# Mutating a minibinder against an Adhaeribacter AbrB/MazE/SpoVT protein

The target was an Adhaeribacter protein containing a DNA-binding domain of the AbrB/MazE/SpoVT family. The sequence used may cover just one domain.

Target sequence: MKLRIQGNSLRVRVSETEVAKFREIGHLEESVVFGPTQKETLNYLLIKSYENTEVTASFSENNITISVPAAIAKDWANSEHNGFEVKLPNGTDKGLKILVEKDLDCIH

Starting binder, 63 residues: NPEDDFTLAELDAEIRMTQRELRKVRRRGGSPRNERLERFLEKQLNELHAIRERQAAADAAQQ

The target site included a stretch from E24 to E29, another from I47 to E51, and a helix bearing A70, A71 and K74. The binder met it with an N-terminal loop and two helices. All structures and outcomes here are predictions from a structural model, plausible but unverified by experiment.

## R27Q and H49F

With R27Q and H49F, the binder likely ranked alongside the starting design, which remained the current lead. Neither position, on helix 1 and helix 2 respectively, made lasting contact with the target before or after.

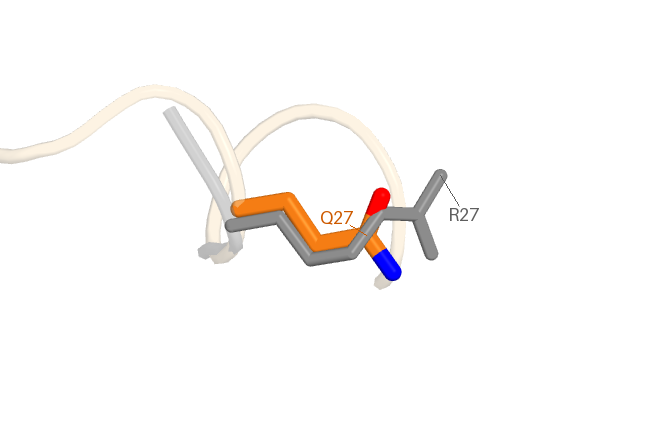
R27Q, with the old side chain gray and the new one orange; target residues, blue in close-ups, are too distant to appear. Only one of the repeated predictions is pictured each time, with dashes for its possible hydrogen bonds; only those that persist from model to model count as bonds in the text.

## E14V and F40V

The predicted effect of E14V and F40V on affinity was detrimental. On helix 1, V14 traded a salt bridge to target K48 and a hydrogen bond to target Y50 for packing against Y50. On helix 2, F40 had covered target G26, H27 and I47, whereas valine reached only I47. Binder E10 also lost its salt bridge to target K74. Either mutation could have been responsible.

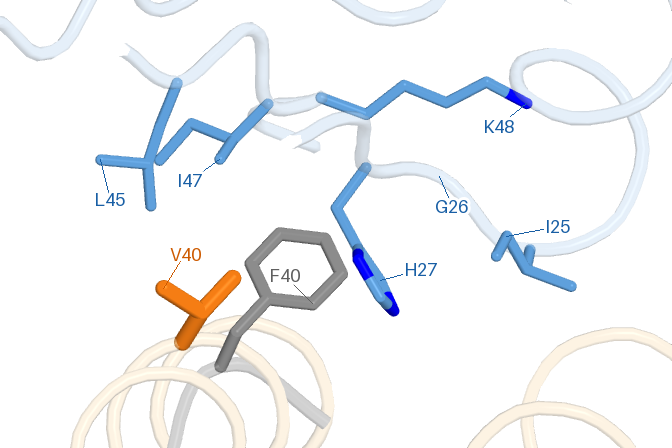
F40V among target I25, G26, H27 and I47.

## D5L and L48F

Versus the current lead, the D5L and L48F variant was predicted to bind worse. In the loop, L5 kept contact with target A71 and added Y50, but lost the backbone hydrogen bond to K74. Position 48 still leaned on target Y50. Binder F6 let go of target A70 and K74, and binder E10 lost its salt bridge, so a disturbed loop may explain the result.

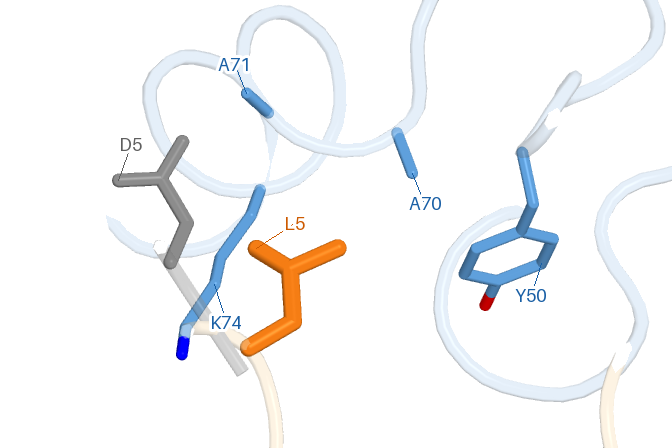
D5L near target Y50, A70, A71 and K74.

## P2S and E47D

Assessed computationally, the binder with P2S and E47D performed like the current lead and was not kept. P2 had only grazed target T53. The shorter D47 lost a hydrogen bond to the target's Y50 backbone and packing against E51, while staying near that residue's like charge. A new hydrogen bond from binder Q44 to the target's K48 backbone may have compensated.

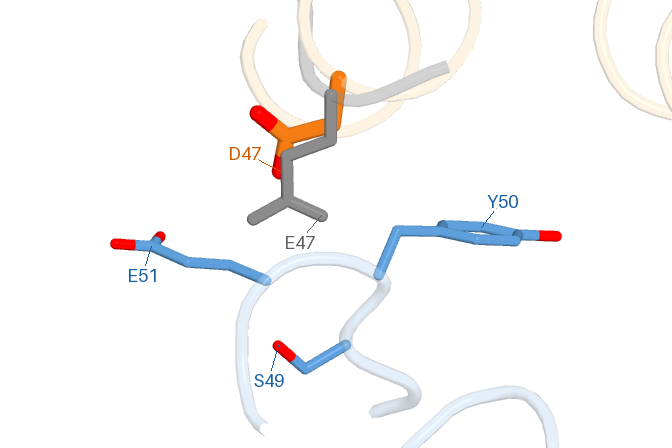
E47D beside target S49, Y50 and E51.

## R36S and I51Y

Carrying R36S and I51Y, the binder was expected to attach less firmly. On helix 2, R36 had formed a salt bridge with target E29 and a hydrogen bond with N43, and the short, neutral serine kept neither. Position 51 still rested on target Y50, though binder F6 no longer did. Binder R33 gained a salt bridge to target E29, apparently too little to make up the difference.

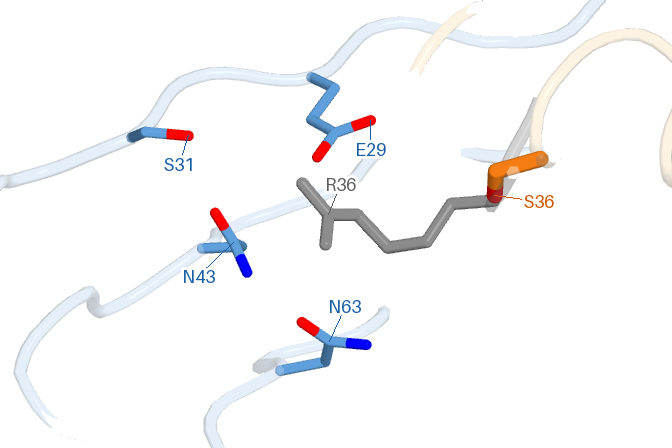
R36S with target E29, S31, N43 and N63.

## E14Y and L37Y

The E14Y and L37Y form of the binder was predicted to grip the target more tightly, and it became the current lead. Y14 packed against target Y50, giving up the glutamate's salt bridge and hydrogen bond. On helix 2, Y37 spanned target I25 and H27, where leucine had met only H27. Binder Q44 gained a hydrogen bond to the target's I25 backbone. Broad aromatic rings may suit these surfaces, though neither tyrosine was tested alone.

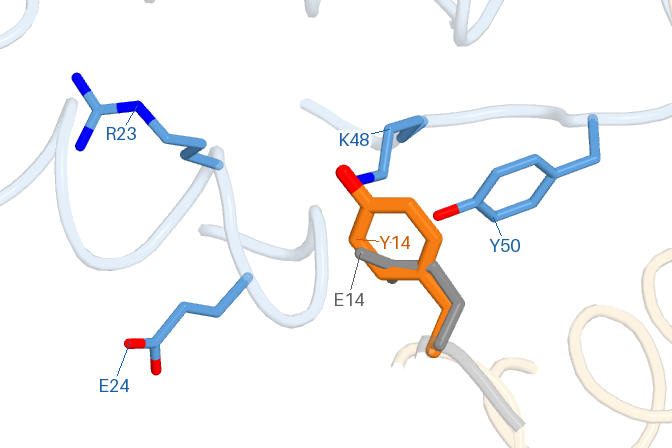
E14Y among target R23, E24, K48 and Y50.

## R33V and Y37F

With R33V and Y37F, the binder likely ranked far below the current lead. Early in helix 2, R33 had lain against target E29 and hydrogen-bonded to its backbone, while valine hardly reached it. F37 kept the tyrosine's contacts with target I25 and H27. That points to the lost arginine, without excluding a role for the missing hydroxyl.

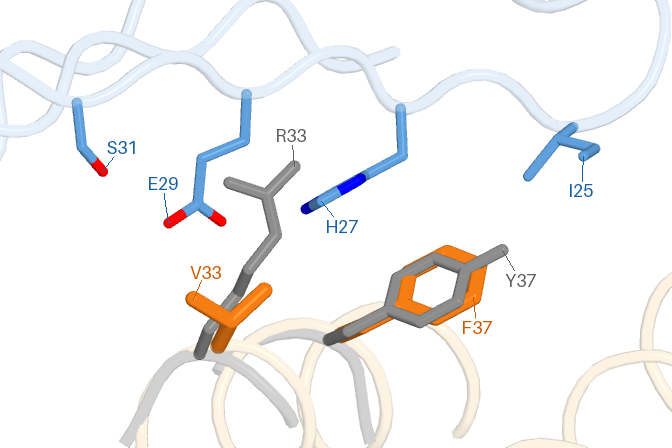
Y37F and R33V with target I25, H27, E29 and S31.

## R36T and E47F

The computed effect of R36T and E47F on affinity was strongly detrimental. The variant could not be placed reliably on the target, so its contacts were unknown. R36 had bonded to target E29 and N43, and E47 to the target's Y50 backbone. Threonine lacks arginine's reach and charge, and phenylalanine has no polar group, so both sets of bonds were plausibly lost.

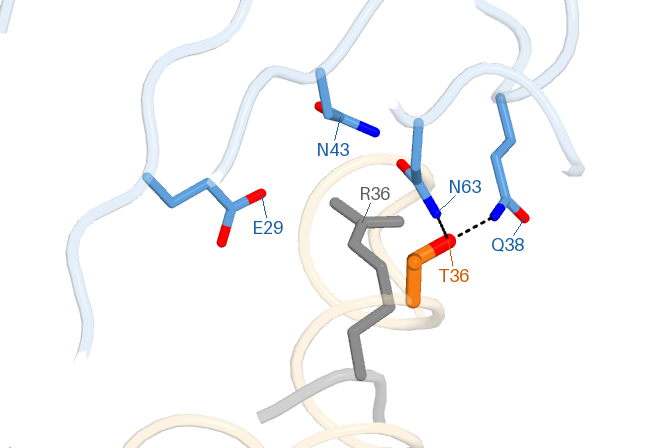
R36T with target E29, Q38, N43 and N63.

## E10R and M17Q

Compared with the current lead, the E10R and M17Q variant was predicted to bind far worse, and no dependable bound arrangement emerged. On helix 1, E10 had paired with target K74, which arginine would probably repel. M17 had nestled against target E24 and I25, where a polar glutamine might fit less well.

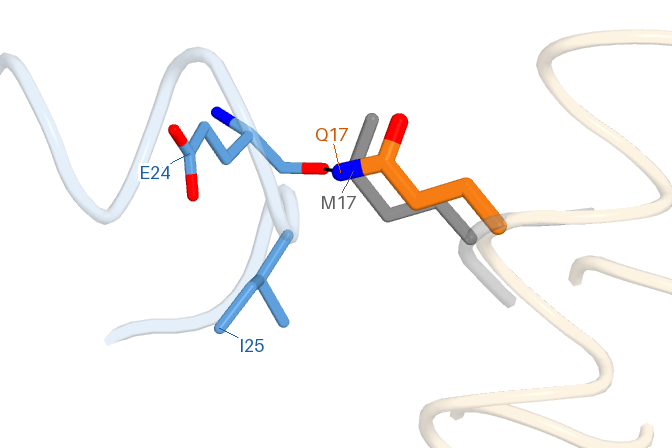
M17Q beside target E24 and I25.

## F6K and P32S

When modelled, the binder with F6K and P32S underperformed the current lead. F6 had sat among target Y50, A70 and K74, whereas lysine put a positive charge near K74. Binder D5 and E10 lost their contacts in that region too, consistent with repulsion unsettling the loop. At position 32, packing against target Q38 became a hydrogen bond.

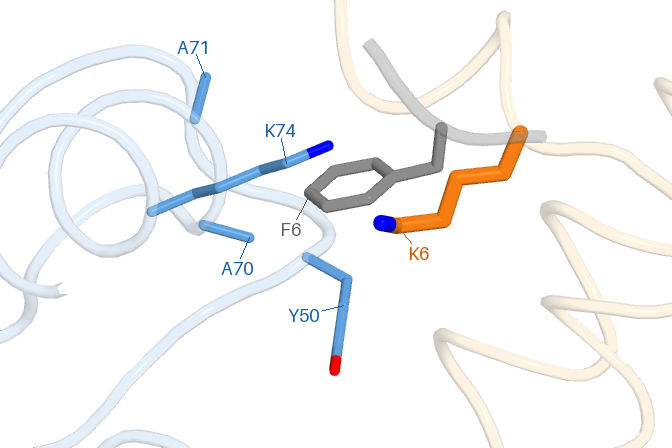
F6K near target Y50, A70, A71 and K74.

## Y14M and I51V

Carrying Y14M and I51V, the binder was expected to attach about as firmly, so the current lead stood. Both new side chains touched target Y50, as their predecessors had, suggesting that these positions accept several nonpolar shapes. Elsewhere, binder L41 reached target I25 and binder E47 hydrogen-bonded to target S49, without evident net benefit.

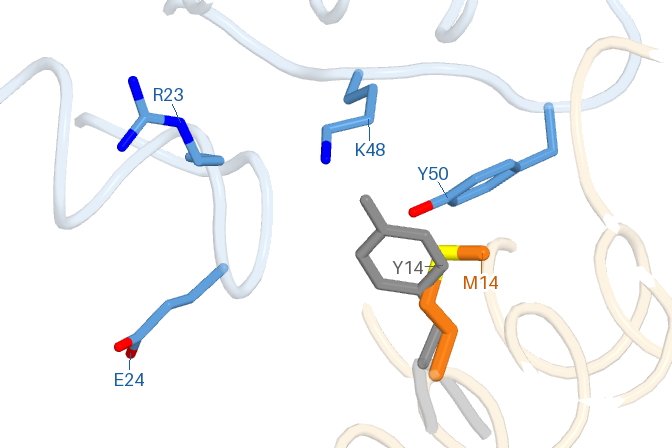
Y14M among target R23, E24, K48 and Y50.

## F6I and F40L

The F6I and F40L form was predicted to grip the target far less tightly, with no trustworthy binding position. F6 had contacted target Y50, A70 and K74, and F40 had covered target G26, H27 and I47. Both replacements were still hydrophobic, so a ring's size and flatness probably mattered at one or both positions.

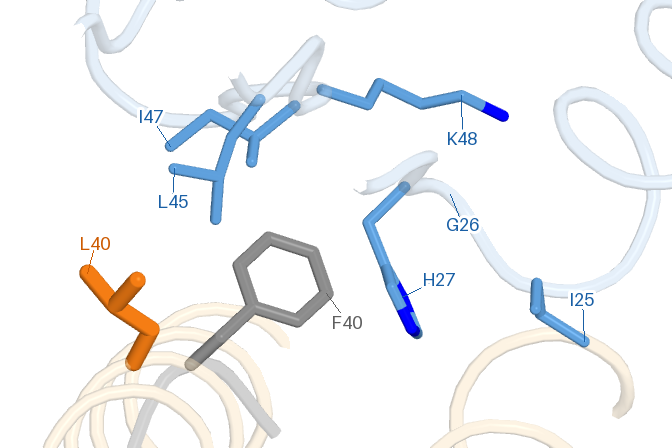
F40L with target I25, G26, H27 and I47.

## E21M and R33A

With E21M and R33A, the binder likely ranked far below the current lead, and its placement was uncertain. On helix 1, E21 had touched target I25, which methionine could in principle also do. Alanine could hardly reproduce R33's hold on target E29. This echoed the R33V variant, although both included a second mutation.

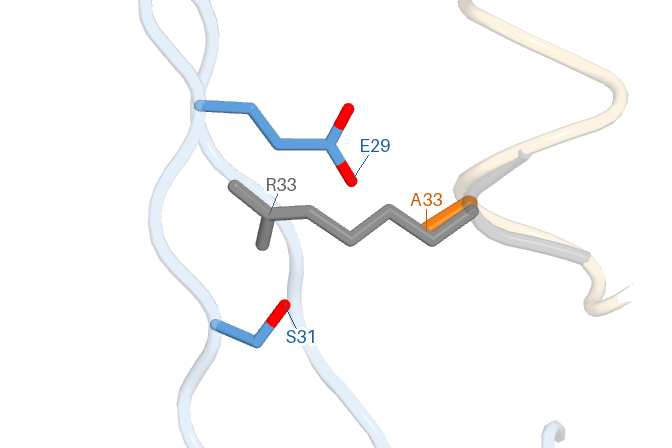
R33A near target E29 and S31, with the variant overlaid on the earlier design's pose.

## D5V and I51V

The predicted effect of D5V and I51V on affinity was beneficial, and this variant became the current lead. V5 kept the contact with target A71 and the backbone hydrogen bond to K74, and added packing against that lysine. V51 stayed on target Y50. Binder Y14 now met target E24, while binder Q44 and E47 gained hydrogen bonds to the target's K48 backbone and S49, respectively. Since I51V had appeared in a neutral variant, D5V is the likelier contributor, but it was never isolated.

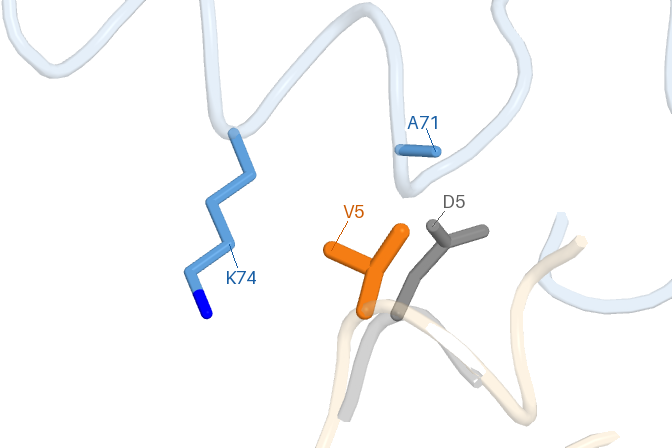
D5V beside target A71 and K74.

## N1G and Q62A

Versus the current lead, the N1G and Q62A variant was predicted to bind about equally well and was set aside. N1 had only brushed target T53, and glycine made no stable contact. At the other end of the binder, position 62 had none in either form.

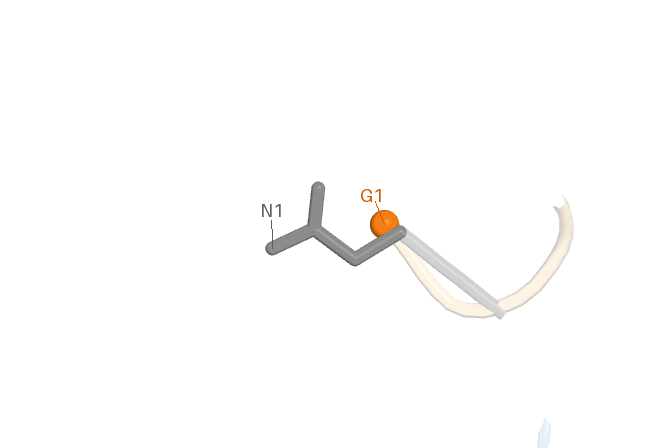
N1G, with no target residue near enough to be drawn.

## Y14L and Y37F

In the modelled comparison, the binder with Y14L and Y37F performed like the current lead and did not replace it. L14 touched target Y50 instead of E24, and F37 still spanned target I25 and H27, suggesting that the hydroxyl was dispensable. Binder Q44 lost its hydrogen bonds to the target backbone and binder M17 left target E24. The contacts do not explain why this cost so little.

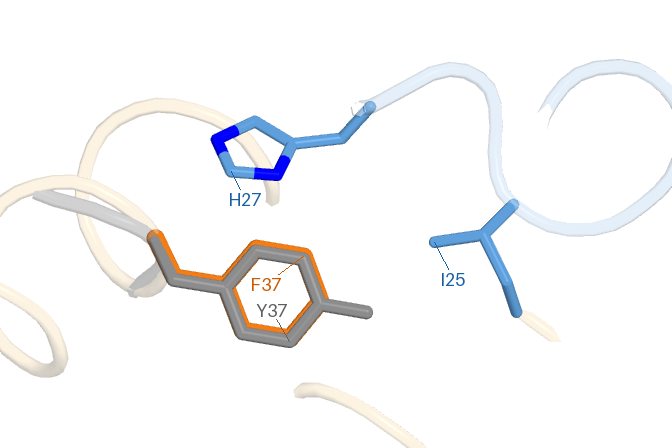
Y37F beside target I25 and H27.

## The design with D5V, E14Y, L37Y and I51V

The best design overall carried these four mutations. It was predicted to bind better than the start, with a confidently modelled interface.

Final sequence: NPEDVFTLAELDAYIRMTQRELRKVRRRGGSPRNERYERFLEKQLNELHAVRERQAAADAAQQ

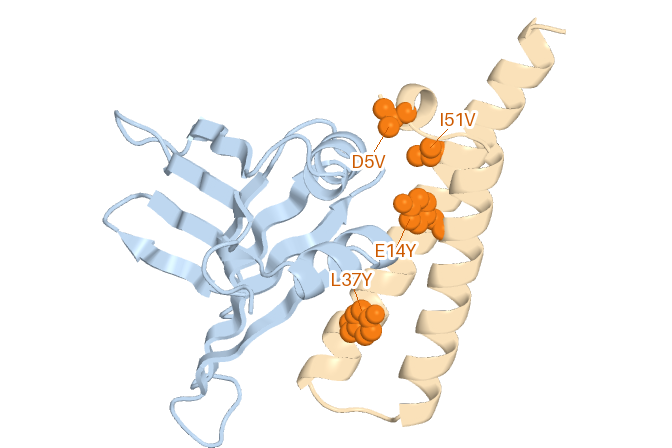
The final complex, with the target pale blue, the binder pale orange and the side chains changed from the start as orange spheres.

## What this target wants from a binder

The predictions favored phenylalanine at binder position 6, against target Y50, A70 and K74, and at position 40, over target G26, H27 and I47. An aromatic residue at 37 suited target I25 and H27. They also favored arginines at 33 and 36 beside target E29, glutamate at 10 opposite target K74, and methionine at 17 against target E24 and I25. Because mutations came in pairs, each preference is an inference.

Other binder positions allowed some choice. Position 14 accepted tyrosine, methionine or leucine, and 51 accepted isoleucine or valine. Valine suited position 5, where it preserved the backbone hydrogen bond to target K74. Hydrophobicity alone was no guarantee, since variants with V14, L5, F48 or Y51 were predicted to bind worse.

The predictions argued against replacing the binder's interface phenylalanines with smaller aliphatic side chains, shortening the arginines at 33 and 36, or bringing positive charge toward target K74.